# Side-chain changes in a minibinder against a bacterial plasmid stabilization system protein

Target sequence: MKTEFKDSFLKDIRSIKDKKLLSRLEQFILTVESLDDLSQIPNLKKLKGQKNKVYYRSRIGNYRVGLIIKQDIVVFVRFLARKKVYRYFP

Starting binder sequence: MSEEDAPPEVRKLIREFKRKAERKLKEGKSSREVVKIYKELKKDLESKKYTEKLSPEELGGLFPFLIIVFLKVRSEKIKEEARRAAQ

Predicted structure:
């Protein structure tokens, strides 16, 4: 699948100092790029209440990846600790 | 850490990566070639030679910066491939 990265996602990454977490995020991104469809994305959950947009969330350790998925394009929007993602994404 | 804050040796390696990645894009090489170059950069920077020259703060900021550079270079490559396919 094709990947795009919003500036908000890049900003979220800048504050992370955990090398192992960043390596897991890197592998997640490479995995998503290699996949044929969204059903293959690990730990993917569709968010309720979003009628006009298709927001998804996945999990990496204690962090969550906020995504917008449109056909074969995965847009990375946020990368936040679990307790923050419910407040700031979507 | 921004690129400006990195030691001169680290800045040179990052500029070399960007140049090599852009050359592969211009040559029509796949994104897999860019991933390979990125992995080589990451390995070089993780070597004891460069990590010993960095403060704890600089070292802690290095890896998120590298990922951001990698993601930006890949994003440009994907957009270029889509443009070529549409033409």
């Amino acid at each position: 699948m094709k990947t795009e990265f919003k500036d908000s996602f890049l900003k979220d990454i800048r504050s992370i100092k955990d090398k192992k977490l960043l390596s897991r995020l890197e592998q997640f991104i490479l995995t998503v790029e290699s996949l044929d469809d969204l059903s293959q994305i690990p730990n993917l959950k569709k968010l309720k209440g979003q009628k006009n947009k298709v927001y998804y969330r996945s999990r990496i350790g204690n962090y969550r990846v906020g995504l917008i998925i449109k056909q074969d394009i995965v847009v990375f929007v946020r990368f936040l600790a679990r307790k923050k993602v419910y407040r700031y994404f979507p | 850490m921004s690129e400006e804050d990195a030691p001169p040796e680290v800045r040179k390696l990052i500029r070399e990566f960007k140049r090599k990645a852009e050359r592969k894009l211009k040559e029509g090489k796949s994104s897999r070639e860019v991933v390979k170059i990125y992995k080589e950069l990451k390995k070089d920077l993780e070597s004891k030679k460069y990590t010993e020259k960095l403060s704890p703060e600089e070292l802690g900021g290095l890896f998120p910066f590298l990922i951001i550079v990698f993601l930006k270079v890949r994003s440009e490559k994907i957009k270029e491939e889509a443009r070529r396919a549409a033409q």

The target is a bacterial plasmid stabilization system protein, possibly a single domain of it. The site is mostly helical, with contributions from a strand and a loop. It combines nonpolar target residues, including Phe5, Leu10, Ile13 and Leu22, with charged ones, including Arg14, Lys19, Glu26 and Glu33. The 87-residue binder meets this surface through its second and fourth helices.

All structures and effects on binding described here are computed rather than measured. Each step makes one change to the working design, meaning the highest-ranked variant up to that point, and is compared with it.

## The nonpolar face of helix 4

Step 1. Introducing F63I is predicted to lower binding to the target. Binder Phe63 rests against target Lys19, whereas the isoleucine variant cannot be placed on the target with confidence. A flat ring probably covers the aliphatic stretch of a lysine better than a short, branched side chain does. Phe63 stays.

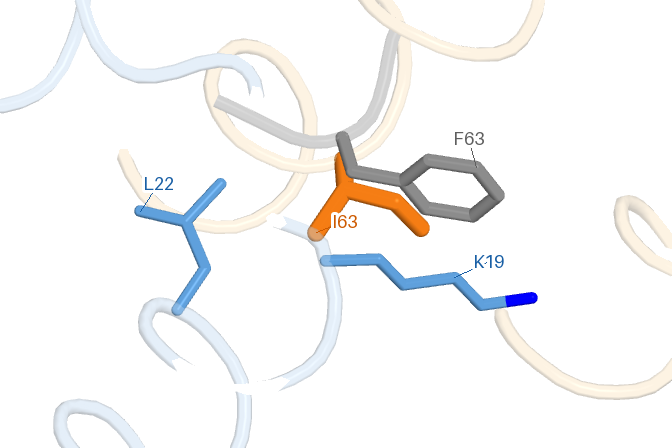
F63I is shown with target Lys19 and Leu22, with the old side chain in gray, the new one in orange and target residues in blue. These views use one predicted model apiece and draw its polar contacts as dashes; the text follows the consensus of the predictions, so the two can differ.

Step 2. With F70M, the result is a decline in predicted binding. Binder Phe70 lies against target Leu30, and the methionine variant has no reliable bound arrangement. Methionine remains nonpolar but is more flexible than phenylalanine, which may make it costlier to hold in place. The change is set aside.

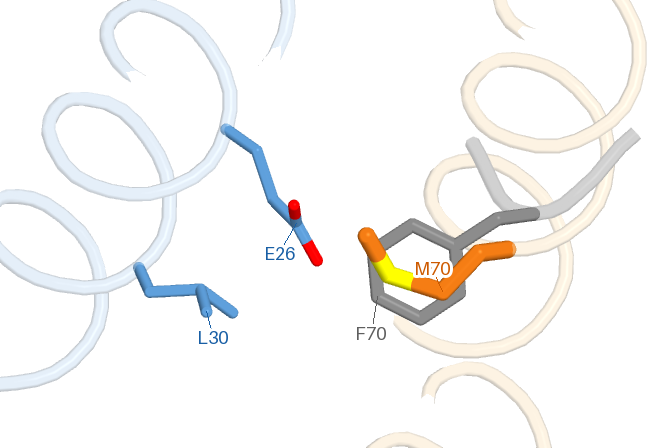
F70M is shown with target Glu26 and Leu30.

Step 3. For I67P, modelled binding deteriorates relative to the working design. Binder Ile67 sits against target Ile13 and Leu22, and with proline the geometry of the complex becomes uncertain. Proline offers less nonpolar reach and lacks the backbone amide hydrogen that a helix uses, so it may disturb both the contact and helix 4 itself. Ile67 is retained.

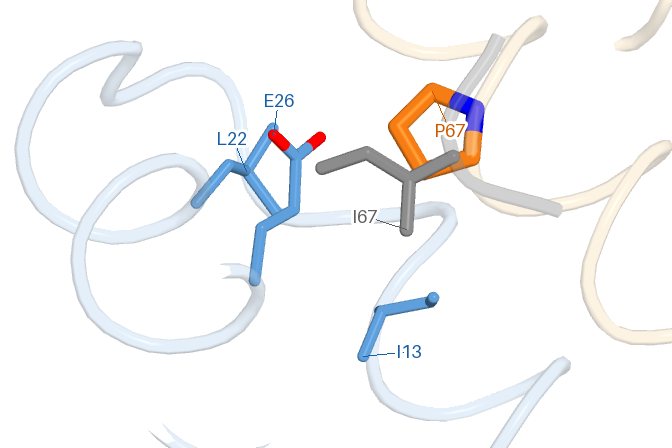
I67P is shown with target Ile13, Leu22 and Glu26.

Step 4. Introducing I68K is expected to weaken binding. Binder Ile68 contacts target Leu10, Ile13 and Arg14, while the lysine variant yields no dependable complex. A long, positively charged side chain plausibly fits poorly between nonpolar residues and an arginine of like charge. The working design is unaltered.

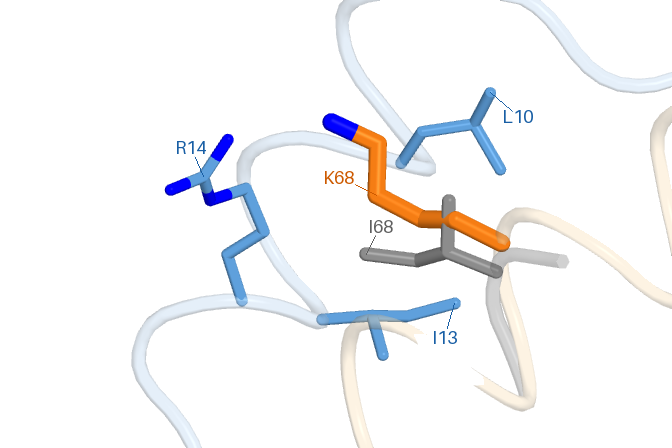
I68K, laid onto the earlier design's pose, is shown with target Leu10, Ile13 and Arg14.

Step 5. With F70I, there is no appreciable shift in predicted binding. Binder Ile70 makes no consistent contact with the target, so the packing of Phe70 against target Leu30 appears dispensable. Loss of that contact alone is therefore unlikely to explain the methionine result in step 2. Phe70 stays, since the change brings no gain.

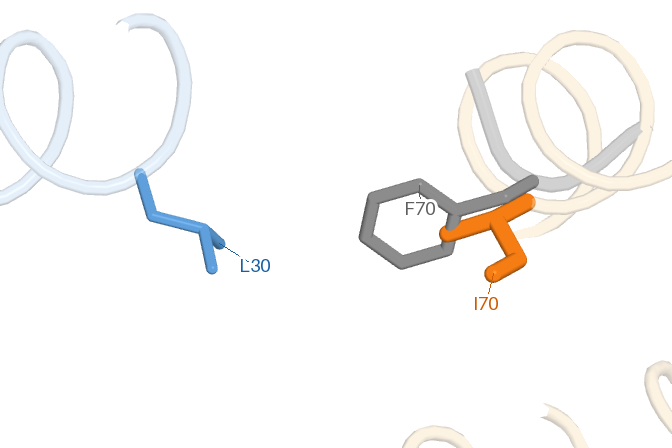
F70I is shown with target Leu30.

Step 6. For I68W, computed binding falls below that of the working design. The contacts of binder Ile68 with target Leu10, Ile13 and Arg14 give way to an uncertain docking. Tryptophan is uncharged, which suggests that bulk can be a liability here even without charge. The starting sequence remains the working design.

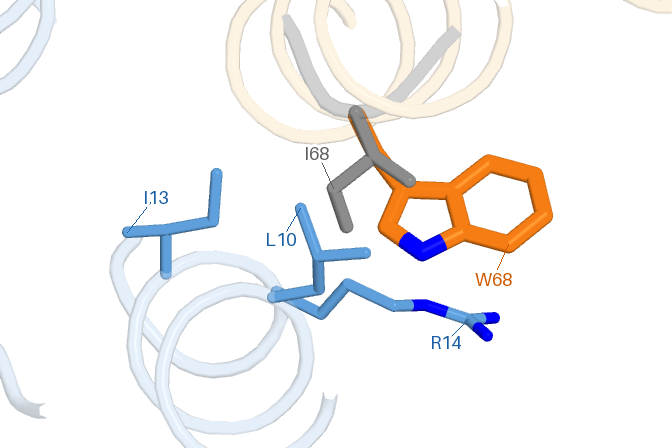
I68W is shown with target Leu10, Ile13 and Arg14.

Step 7. Introducing I68A is predicted to raise binding greatly. Binder Ala68 keeps the contacts with target Leu10 and Arg14 and gives up the one with Ile13. One helical turn away, binder Pro64 gains a contact with target Ile16. A likely reading is that a methyl group lets helix 4 settle against the target in a way that isoleucine hinders. I68A is carried forward.

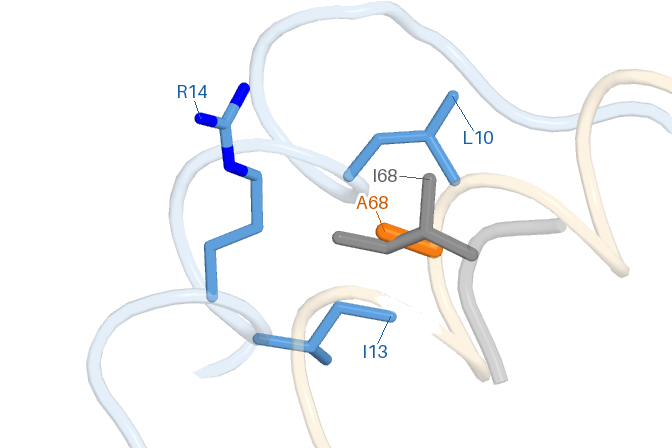
I68A is shown with target Leu10, Ile13 and Arg14.

## The charged rim and the middle of helix 4

Step 8. With E57A, predicted binding stays about the same. Binder Glu57, in helix 4, forms a salt bridge with Lys17 in a target loop, and alanine only grazes that residue. The pair seems to contribute little, as is common when water competes for both charges. Glu57 is kept.

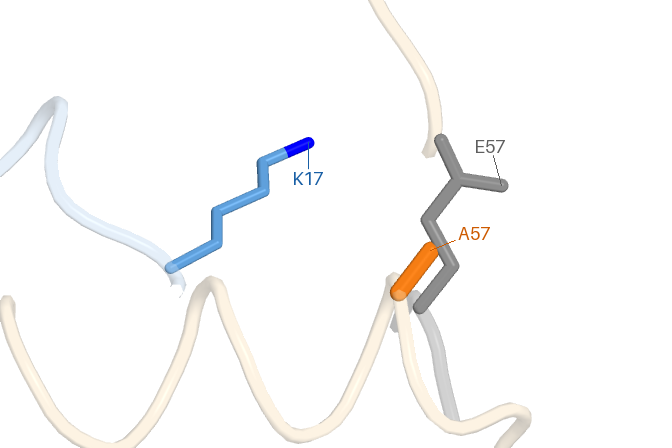
E57A is shown with target Lys17.

Step 9. For A68E, modelled binding deteriorates sharply. Binder Ala68 fits against target Leu10 and Arg14, but the glutamate variant has no well-defined position on the target. Although glutamate could in principle pair with the arginine, the added size and a charge beside the leucine probably outweigh any such benefit. Ala68 remains.

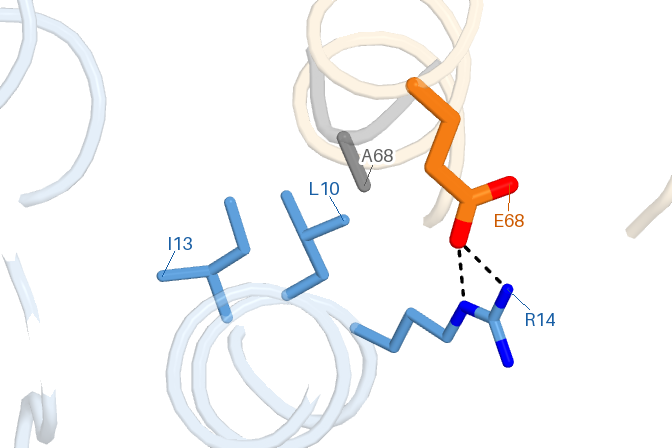
A68E is shown with target Leu10, Ile13 and Arg14.

Step 10. Introducing K42E is expected to lower binding substantially. Binder Lys42, in helix 2, forms a salt bridge with target Glu26, whereas Glu42 finds no lasting partner on the target. The reversal presumably turns attraction into repulsion at a target residue that also hydrogen bonds to binder Tyr38. This step cannot separate the cost of repulsion from that of the lost bridge. Lys42 stays.

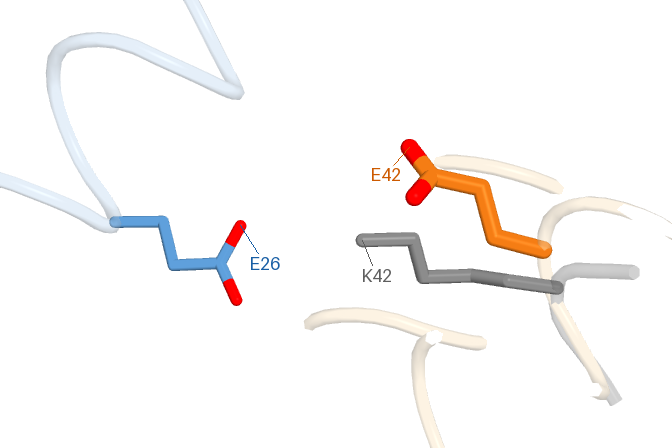
K42E is shown with target Glu26.

Step 11. With F63Y, the prediction is essentially no shift in binding. Binder Tyr63 leans on target Lys19 as phenylalanine does. Together with step 1, this suggests that the aromatic ring is the useful feature and that an added hydroxyl is tolerated. The working design keeps Phe63.

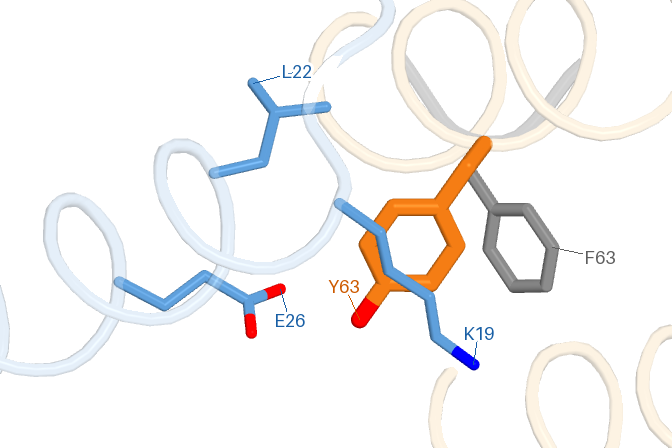
F63Y is shown with target Lys19, Leu22 and Glu26.

Step 12. For E46Q, computed binding persists nearly unchanged. The salt bridge from binder Glu46, in helix 2, to target Lys19 dwindles to a marginal contact. As in step 8, removing the charge opposite a target lysine appears to cost little. Glu46 is retained.

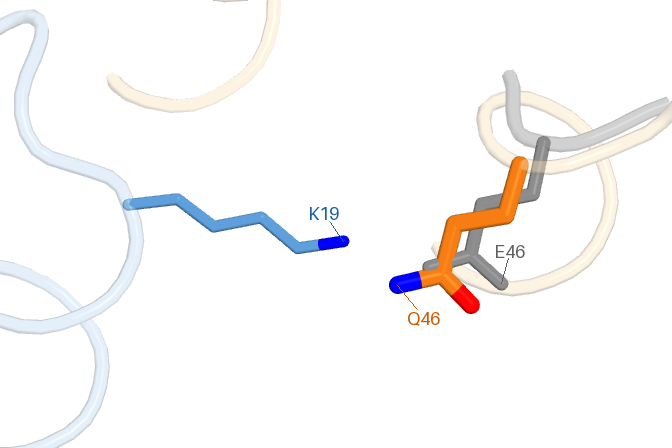
E46Q is shown with target Lys19.

Step 13. Introducing A68M is predicted to lower binding greatly. Binder Met68 still reaches target Arg14 but loses Leu10, and binder Pro64 loses the contact with target Ile16 that appeared in step 7. Even a flexible, nonpolar side chain thus seems too large, supporting the inference that space is the main constraint at this position. Ala68 stays.

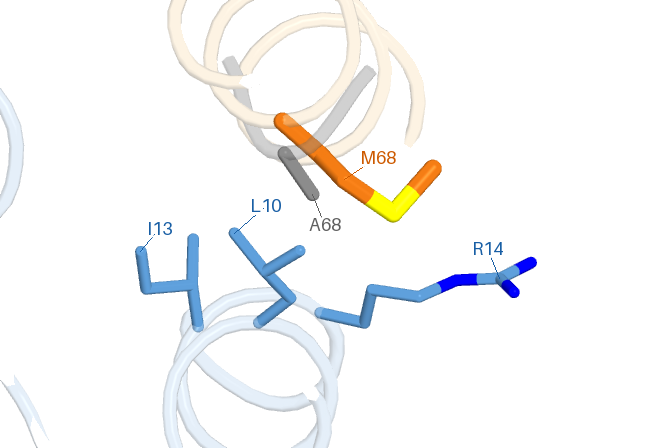
A68M is shown with target Leu10, Ile13 and Arg14.

## The flank near target Leu10, and binder helix 2

Step 14. With K72F, the result is a steep decline in predicted binding. Binder Lys72, in helix 4, lies along target Leu10, and the phenylalanine variant cannot be docked convincingly. Lysine offers a slender hydrocarbon stem to the leucine and a positive tip in the vicinity of target Asp7. A rigid, neutral ring probably cannot serve both roles. The change is dropped.

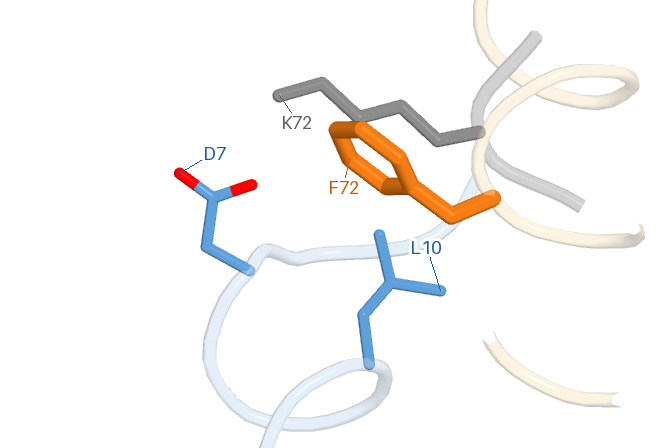
K72F, laid onto the earlier design's pose, is shown with target Asp7 and Leu10.

Step 15. For K72W, modelled binding is far poorer than in the working design. No trustworthy complex shows what replaces the contact between binder Lys72 and target Leu10. Both aromatic changes add bulk and remove charge, so either effect could be responsible. Lys72 remains.

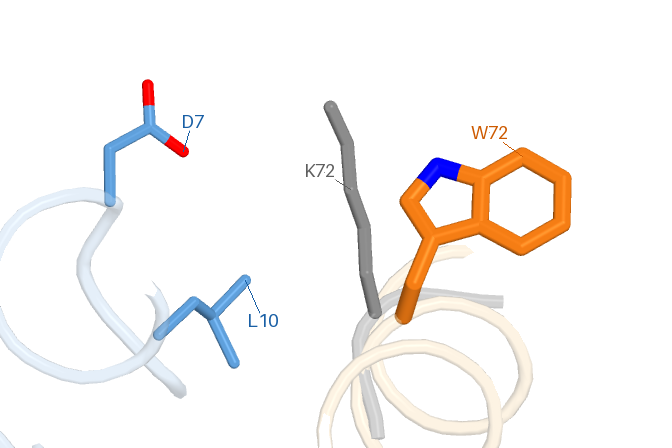
K72W is shown with target Asp7 and Leu10.

Step 16. Introducing D44E is expected to reduce binding markedly. Binder Asp44, in helix 2, has no persistent contact with the target, yet lengthening it by one methylene group leaves the bound arrangement in doubt. The contacts do not explain this result. Asp44 is kept.

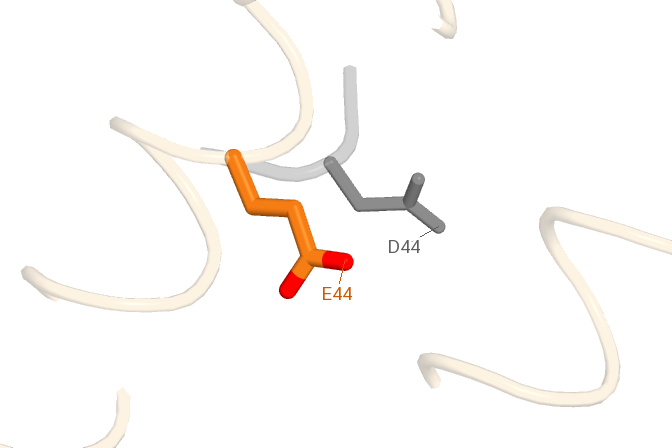
D44E is shown with no target residue close enough to be drawn.

## Helix 4 opposite the target's loop and strand

Step 17. With P64G, the result is a large improvement in predicted binding. Binder Pro64 presses against target Ile13, Arg14, Ile16 and Leu22, whereas Gly64 only brushes Ile13, Arg14 and Leu22. The gains appear elsewhere: binder Phe63 now reaches target Leu22 and Ser23, and binder Glu57 settles against target Lys17.

Removing the proline ring may let these neighbours seat more closely. It also restores a backbone amide hydrogen, which could ease the helix geometry, although glycine is itself a weak helix former. The two explanations are not separated here. P64G joins I68A in the working design.

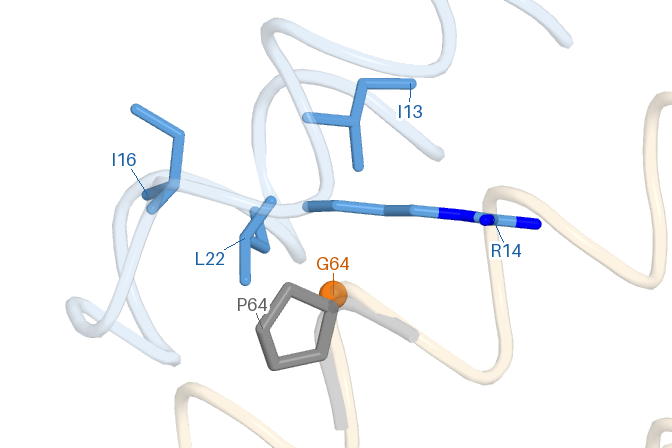
P64G is shown with target Ile13, Arg14, Ile16 and Leu22.

Step 18. For R74L, computed binding deteriorates severely. Binder Arg74 forms a salt bridge with target Glu33, which leucine exchanges for a nonpolar contact with Phe5 on a target strand. Binder Ala68 also loses its contact with target Leu10.

Other contacts appear: the backbone of binder Met1 hydrogen bonds to target Arg14, binder Ser31 hydrogen bonds to target Glu33, and binder Val35 meets target Leu30. These scattered differences suggest that the binder shifts once the arginine is gone, and that the new contacts do not compensate. Arg74 stays.

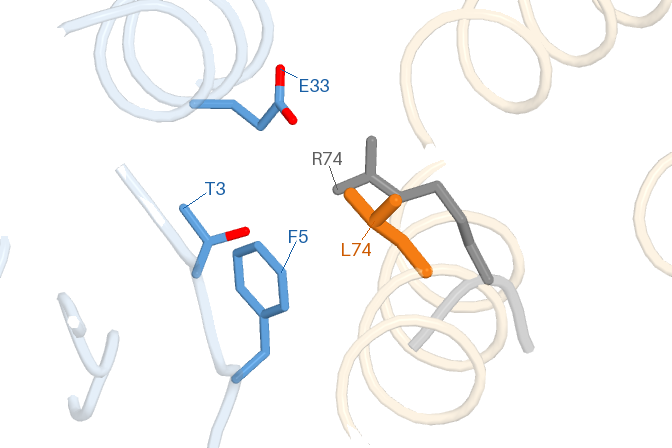
R74L is shown with target Thr3, Phe5 and Glu33.

## The interface as a whole

The highest-ranked design in the series carries I68A and P64G, and its predicted binding is far better than that of the start.

Final binder sequence: MSEEDAPPEVRKLIREFKRKAERKLKEGKSSREVVKIYKELKKDLESKKYTEKLSPEELGGLFGFLIAVFLKVRSEKIKEEARRAAQ

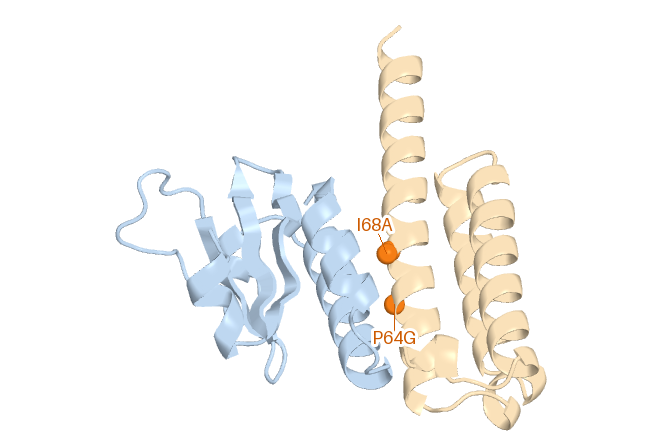
The whole final complex is shown with the target in pale blue, the binder in pale orange and the side chains that differ from the start as orange spheres.

This interface is modelled with confidence. Helix 4 supplies the nonpolar core, with binder Phe63 against target Lys19, Leu22 and Ser23, binder Ile67 against target Ile13 and Leu22, and binder Leu71 against target Phe5 and Leu10. Around it, binder Lys42, Glu46, Lys72 and Arg74 form salt bridges with target Glu26, Lys19, Asp7 and Glu33, respectively. Binder Tyr38 adds a hydrogen bond to target Glu26. Binder Tyr38 and Leu71 are never varied, so their importance is inferred from contacts alone.

The predictions favor a binder helix with very small residues facing the target's Leu10 to Arg14 stretch: glycine at position 64 and alanine at 68. Beside these, they favor an aromatic ring at binder position 63 and retention of the nonpolar Ile67. They also favor positive side chains at binder positions 42, 72 and 74, opposite the target's acidic residues. There is more latitude at binder positions 46 and 57, which each tolerate a neutral replacement, and at 70, which accepts isoleucine though not methionine.

In the binder, the predictions argue against proline at 64 or 67, larger side chains at 68, isoleucine at 63, negative charge at 42, aromatic rings at 72, leucine at 74 and, for reasons unexplained, glutamate at 44. Overall, they favor a closely seated helix with complementary charges around it over added nonpolar bulk.